The target, an EthD domain-containing protein from Sphingomonadaceae: MMFKVMWLMKRKAGTSMQDLIDYYESTHSVLGAKLFKENNFRPVKYMRKYLHPMGDPMSEGENSRETEPEYDVAMEMWFHSREDFDRLVEFASSEAVADMIIADERRFLDRERRAVFILEEHETHFG

The starting design, an 88-residue minibinder: GFLELVAKNKGGLKEEVRKEAAKLQKLVDKLRAKVEAAKEDPSAASPEQVAIYKAIEQLSKAGEEELEAGNFDAVEITVKFIKVLLPN

Predicted structure:
């Protein structure tokens, strides 16, 4: 059974969706992957899911896309266990590592606009 | 580039940061040579090495702005990021 966590995050004010994608993919995710690998942390998945707004095709009447989306990216990490996630968080929360991660995130994210969830998945099989 | 400017900085930065930047510059030069060679021979650098070099270019651009602004605490952190990306 996979343990799955999702971070919802908003890009830094004054930047475009493309600016967000460019930096996260070229720099922050590369830094993160290297940091985890060197310290023997190997998430099963490390994914960035960029959220491009669309109209709700099932909308009735007054729903609108005109409101700026609350978040721009859903980042997921998957682990073999909760314990593996906890170990990574303990490492990432150490003072030296946390300072590095936070400083880099401030270059492209609004750290005041984020939310974190453990995912509980229920699936219908169309077998 | 950024690491060279840090290594030559005569005020505001700790000697250990300047020395580290000089060491890292040598590693970046080796990586750059591999990435440049890969333009003609793709096997000269791995995809990981190319990605790391691109990340270093972005960090270097940010670091030059921090150094120009006199934000030496930020400069030190940026040097640490580049160190994380490079082999020992």
């Amino acid at each position: 059974m996979m343990f799955k966590v999702m971070w919802l995050m908003k890009r830094k004010a004054g930047t475009s969706m493309q600016d967000l994608i460019d930096y996260y993919e070229s720099t922050h995710s590369v830094l993160g992957a290297k940091l985890f690998k060197e310290n023997n942390f190997r998430p099963v998945k490390y994914m960035r899911k960029y959220l491009h707004p669309m109209g709700d095709p099932m909308s009735e009447g007054e729903n609108s896309r005109e409101t700026e989306p609350e978040y721009d990216v859903a980042m997921e990490m998957w682990f073999h266990s909760r314990e593996d996630f906890d170990r990574l968080v303990e490492f990432a929360s150490s003072e030296a590592v946390a300072d590095m991660i936070i400083a880099d995130e401030r270059r492209f994210l609004d750290r005041e606009r984020r939310a974190v969830f453990i995912l509980e998945e229920h699936e219908t099989h169309f077998g | 580039g950024f690491l060279e400017l840090v290594a030559k900085n005569k005020g505001g930065l700790k000697e250990e940061v300047r020395k580290e930047a000089a060491k890292l510059q040598k590693l970046v030069d080796k990586l750059r040579a591999k990435v440049e060679a890969a333009k003609e021979d793709p096997s000269a650098a791995s995809p990981e090495q190319v990605a790391i070099y691109k990340a270093i270019e972005q960090l270097s651009k940010a670091g030059e702005e921090e150094l120009e602004a006199g934000n030496f605490d930020a400069v030190e952190i940026t040097v640490k990021f580049i160190k994380v990306l490079l082999p020992n």

The site lay on helices of the target, where the nonpolar Val30, Leu31, Leu35, Met100 and Ala103 sat alongside Tyr23, Thr27 and charged residues such as Lys34, Lys37, Glu38 and Arg107. The binder met this surface with its third and fourth helices. Every structure here was modeled, and every verdict on binding was a prediction drawn from those models, with nothing measured. Each candidate made one replacement in the incumbent, the best design up to that point.

Replacing binder Pro87 with Ala, in the loop at the chain's end, gave a candidate predicted to bind better, and it became the incumbent. Proline had only grazed target Lys34, whereas alanine made a backbone hydrogen bond to it and packed against target Glu38. Binder Leu85 gave up its own backbone bond to Lys34, and binder Lys80 settled against target Met100. Removing proline's ring may have freed the loop to fit more closely.

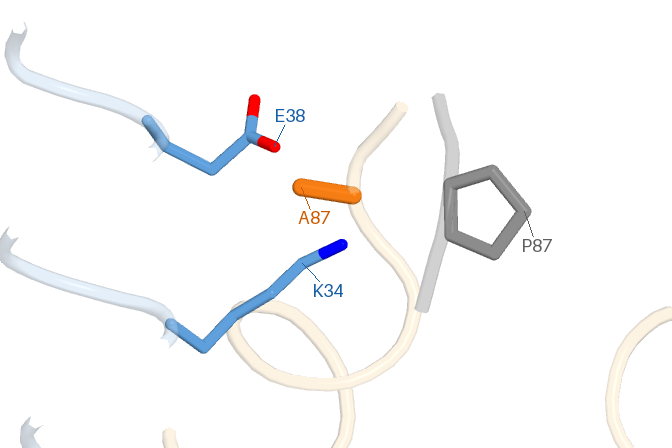
Pro87 to Ala, with the old side chain in gray, the new one in orange, and target Lys34 and Glu38 in blue. The close-ups each come from a single predicted structure, whose polar contacts are dashed; the description keeps to bonds found in a majority of the models.

With Ile52 to Lys in helix 3, the binder was predicted to bind far worse. Isoleucine had lightly touched target Val30 and Lys34, and the new complex could not be modeled with confidence. A positive charge was plausibly unwelcome beside a nonpolar residue and another lysine.

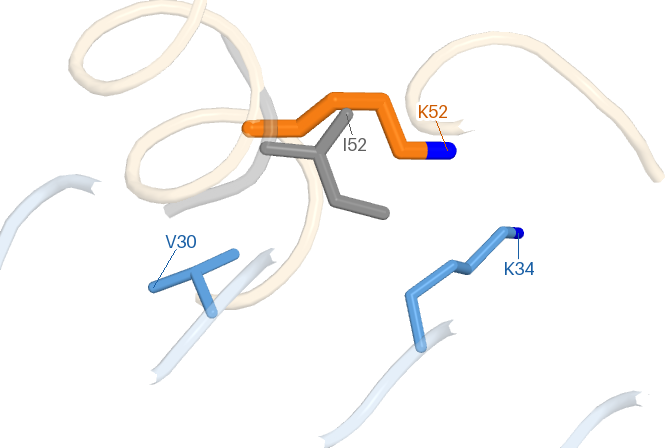
Ile52 to Lys, shown with target Val30 and Lys34.

Ala51 to Thr, also in helix 3, left predicted binding about the same. Threonine rested on target Val30, which alanine had hardly reached, but binder Ala55 lost contact with target Thr27. The changes may have offset each other, and alanine stayed.

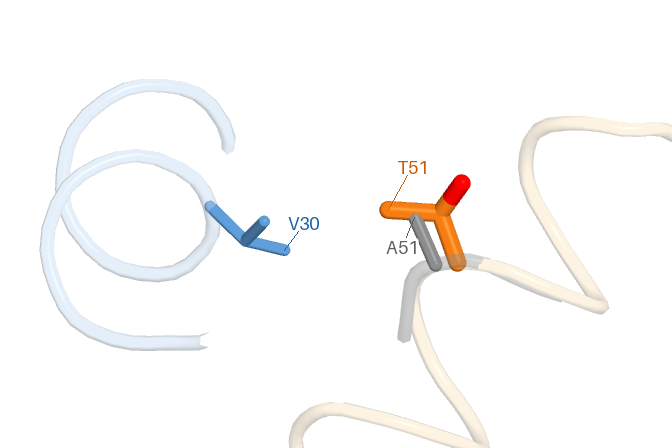
Ala51 to Thr, shown with target Val30.

In helix 4, Ala74 to Gly made little difference to the prediction and was not kept. A faint contact with target Arg107 disappeared, as did the packing of binder Ala62 against that arginine, suggesting that neither contributed much.

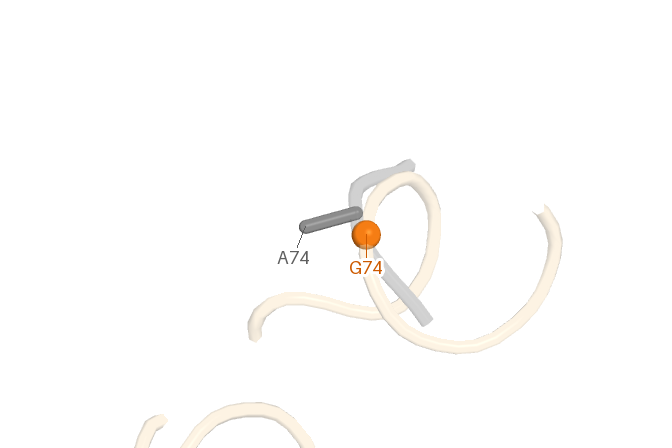
Ala74 to Gly, with no target residue near enough to be drawn.

The candidate carrying Val84 to Phe, in helix 4, was predicted to bind worse. The ring kept valine's contacts with target Leu31, Leu35 and Met100 and added Lys34. However, binder Ala55 and Leu85 came away from target Val30, and binder Lys80 from Met100. The larger side chain seemed to gain its contact at the expense of the surrounding fit.

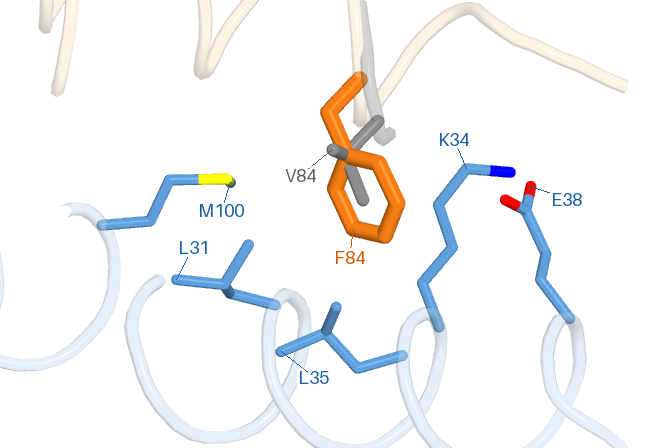
Val84 to Phe among target Leu31, Lys34, Leu35, Glu38 and Met100.

Glu48 to Tyr, in helix 3, weakened predicted binding. Glutamate had formed a salt bridge, a pairing of opposite charges, with target Lys37. Neutral tyrosine merely brushed that residue and target Lys34, while binder Lys80 lost its packing with target Met100. The missing charge was the likeliest cause.

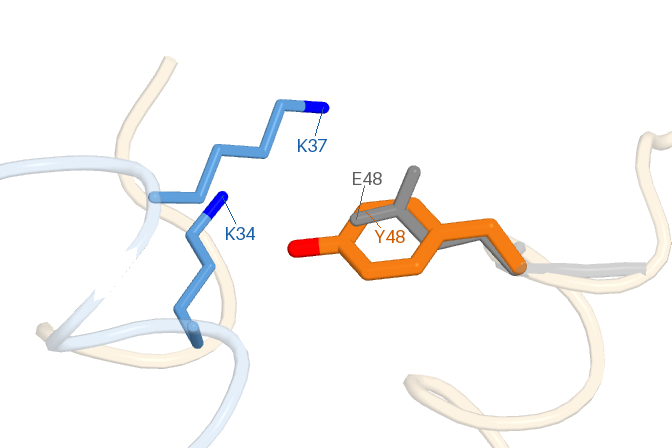
Glu48 to Tyr, shown with target Lys34 and Lys37.

Val84 to Trp produced a design predicted to bind far worse. No reliable arrangement of the complex emerged. Taken with the phenylalanine result, this suggested that the space by target Leu31, Leu35 and Met100 suited a compact side chain, with a penalty that grew with size.

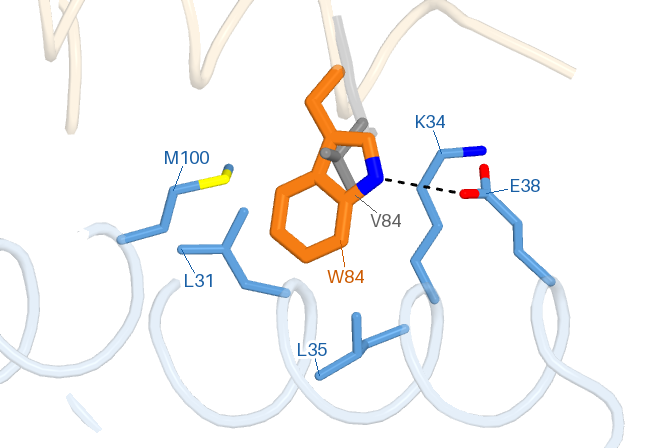
Val84 to Trp among target Leu31, Lys34, Leu35, Glu38 and Met100.

After Thr78 to Ile in helix 4, the binder was predicted to bind about as well as before. A hydrogen bond to target Arg107 gave way to packing against the same residue. Arginine offers a hydrocarbon stem as well as a charged tip, which may explain the even trade. The incumbent kept threonine.

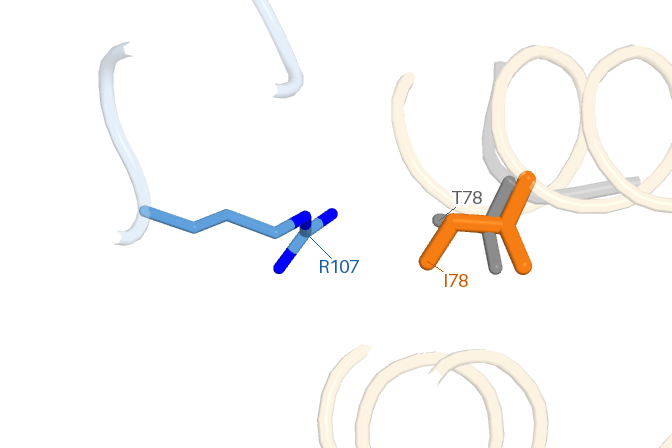
Thr78 to Ile, shown with target Arg107.

Ala62 to Asn, in helix 3, was predicted to bind far better and joined Ala87 in the incumbent. Alanine had simply leaned on target Arg107. Asparagine kept that contact and hydrogen-bonded to both Arg107 and target Tyr23, as befits an amide able to donate and accept such bonds. Binder Glu65 also gained a salt bridge to Arg107, while binder Gln58 and Leu85 packed against target Tyr23 and Lys34, respectively. These gains apparently outweighed the loss of binder Thr78's bond to Arg107 and of packing by binder Ala55 on target Thr27 and binder Val84 on target Met100.

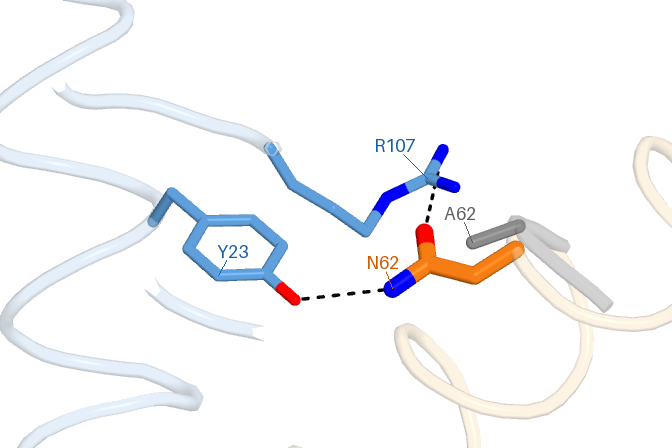
Ala62 to Asn, shown with target Tyr23 and Arg107.

Back in the loop, Ala87 to Trp was predicted to bind worse than the new incumbent. Tryptophan preserved both the backbone bond to target Lys34 and the packing against target Glu38, so the contacts did not explain the decline.

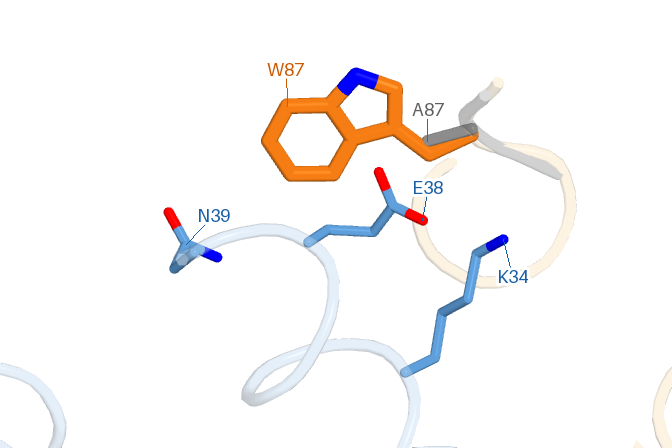
Ala87 to Trp, shown with target Lys34, Glu38 and Asn39.

Predicted binding became far worse with Asn62 to Trp. The ring lay against target Tyr23 and Arg107 but hydrogen-bonded to neither. Binder Glu65 lost its salt bridge and binder Leu85 its contact with target Lys34, although binder Ala55 and Thr78 recovered their earlier contacts. Position 62 appeared to reward well-placed polar groups more than bulk.

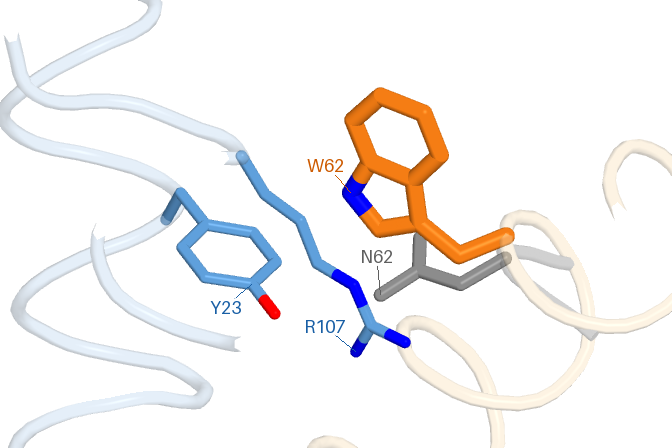
Asn62 to Trp, shown with target Tyr23 and Arg107.

Glu65 to Trp, in helix 3, yielded a candidate predicted to bind far worse. Where glutamate had paired with target Arg107, tryptophan found no lasting contact. Binder Asn62 also lost its hydrogen bond to the arginine, and a renewed bond from binder Thr78 evidently did not compensate.

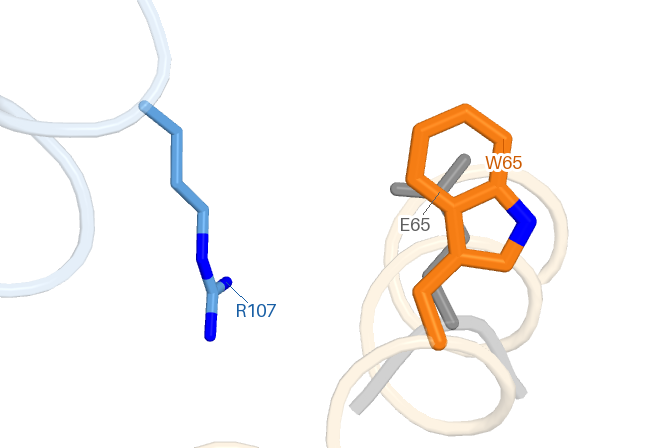
Glu65 to Trp, shown with target Arg107.

At the same position, Glu65 to Tyr was predicted to bind far worse too. The smaller ring likewise failed to engage the target, and target Arg107 again exchanged its bond with binder Asn62 for one with Thr78. A hydroxyl seemed no substitute for a negative charge.

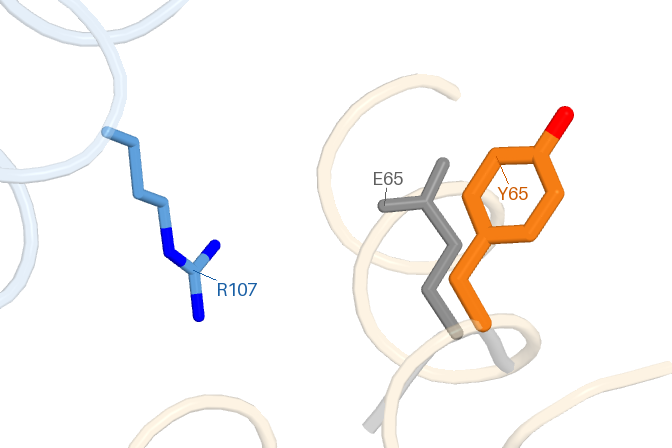
Glu65 to Tyr, shown with target Arg107.

For Leu85 to Trp, in helix 4, the prediction was far worse binding. Leucine had nestled against target Val30, Leu31 and Lys34. Tryptophan was probably too large for that spot, though there was no dependable model of the complex to confirm it.

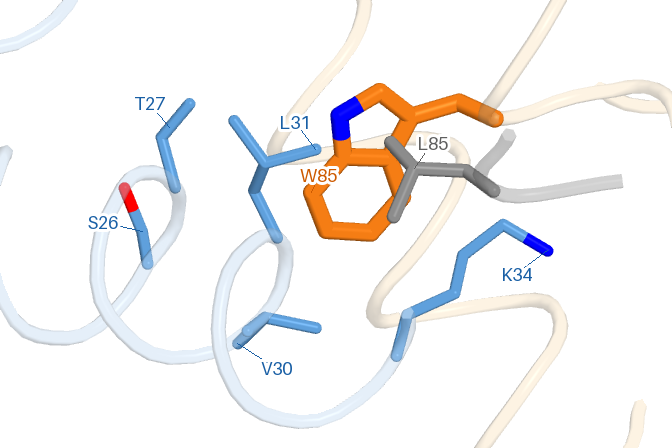
Leu85 to Trp among target Ser26, Thr27, Val30, Leu31 and Lys34.

Glu65 to Lys reversed a charge, and the candidate was predicted to bind far worse. Lysine held no steady contact, and target Arg107 lost both the salt bridge and its bond to binder Asn62. Binder Leu85 left target Lys34, while binder Thr78 and Val84 regained Arg107 and target Met100, respectively. Since aromatic and basic replacements fared alike, losing the carboxylate was the simplest shared explanation.

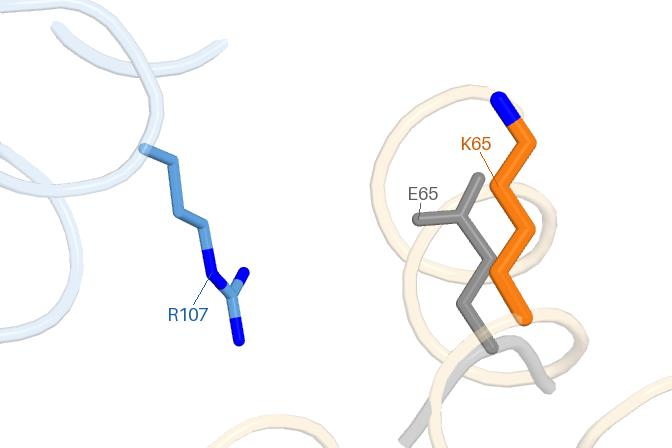
Glu65 to Lys, shown with target Arg107.

A binder with Ile52 to Arg was predicted to bind worse. Isoleucine had only skimmed target Val30 in this incumbent. Arginine reached target Lys34 and packed against it, but brought two positive charges together. Repulsion would account for both this result and the earlier one with lysine.

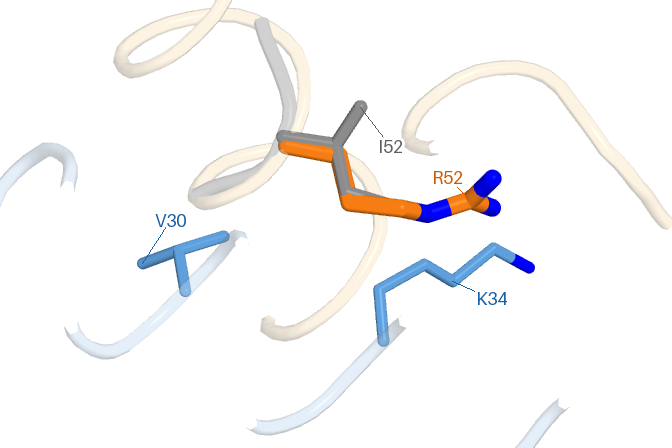
Ile52 to Arg, shown with target Val30 and Lys34.

Phe81 to Gln, in helix 4, was predicted to bind better and was carried forward. Phenylalanine had packed against target Leu31, Met100 and Asp104. Glutamine retained the Leu31 and Met100 contacts and added hydrogen bonds to the Met100 backbone and to target Arg107. Binder Ile77 gained packing with target Asp99 and Met100, and binder Thr78 bonded to Arg107 again, while the arginine lost its hydrogen bond to binder Asn62 and its salt bridge to binder Glu65. Those losses had accompanied poor outcomes before, but here glutamine may have supplied an alternative partner for the arginine.

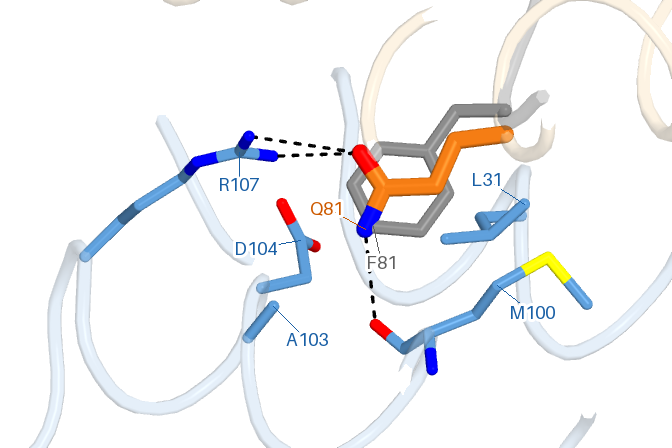
Phe81 to Gln among target Leu31, Met100, Ala103, Asp104 and Arg107.

The best design overall combined Pro87 to Ala, Ala62 to Asn and Phe81 to Gln. It was predicted to bind far better than the start, with a confidently modeled interface.

Its sequence: GFLELVAKNKGGLKEEVRKEAAKLQKLVDKLRAKVEAAKEDPSAASPEQVAIYKAIEQLSKNGEEELEAGNFDAVEITVKQIKVLLAN

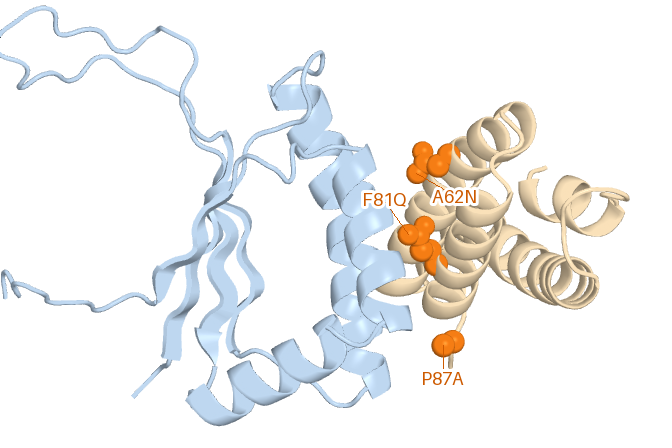
The whole final complex, with the target in pale blue, the binder in pale orange, and side chains that differ from the start as orange spheres.

The predictions favored a binder that surrounded target Arg107 with polar partners. In the best design these were Glu66, Thr78 and Gln81, while binder Asn62 packed against the arginine and hydrogen-bonded to target Tyr23. Amides were preferred at binder positions 62 and 81, whereas 78 had tolerated isoleucine. Glutamate was strongly favored at 65 when tested, although its salt bridge was absent from the final model.

Along the target's nonpolar patch of Val30, Leu31, Leu35 and Met100, the models preferred moderate aliphatic side chains, binder Val84 and Leu85. They also favored an acid at binder position 48, opposite target Lys37, and a small residue at 87 whose backbone could bond to target Lys34. The choices to avoid, by these predictions, were positive charge at binder positions 52 and 65 and bulky aromatic rings at 48, 62, 65, 84, 85 and 87.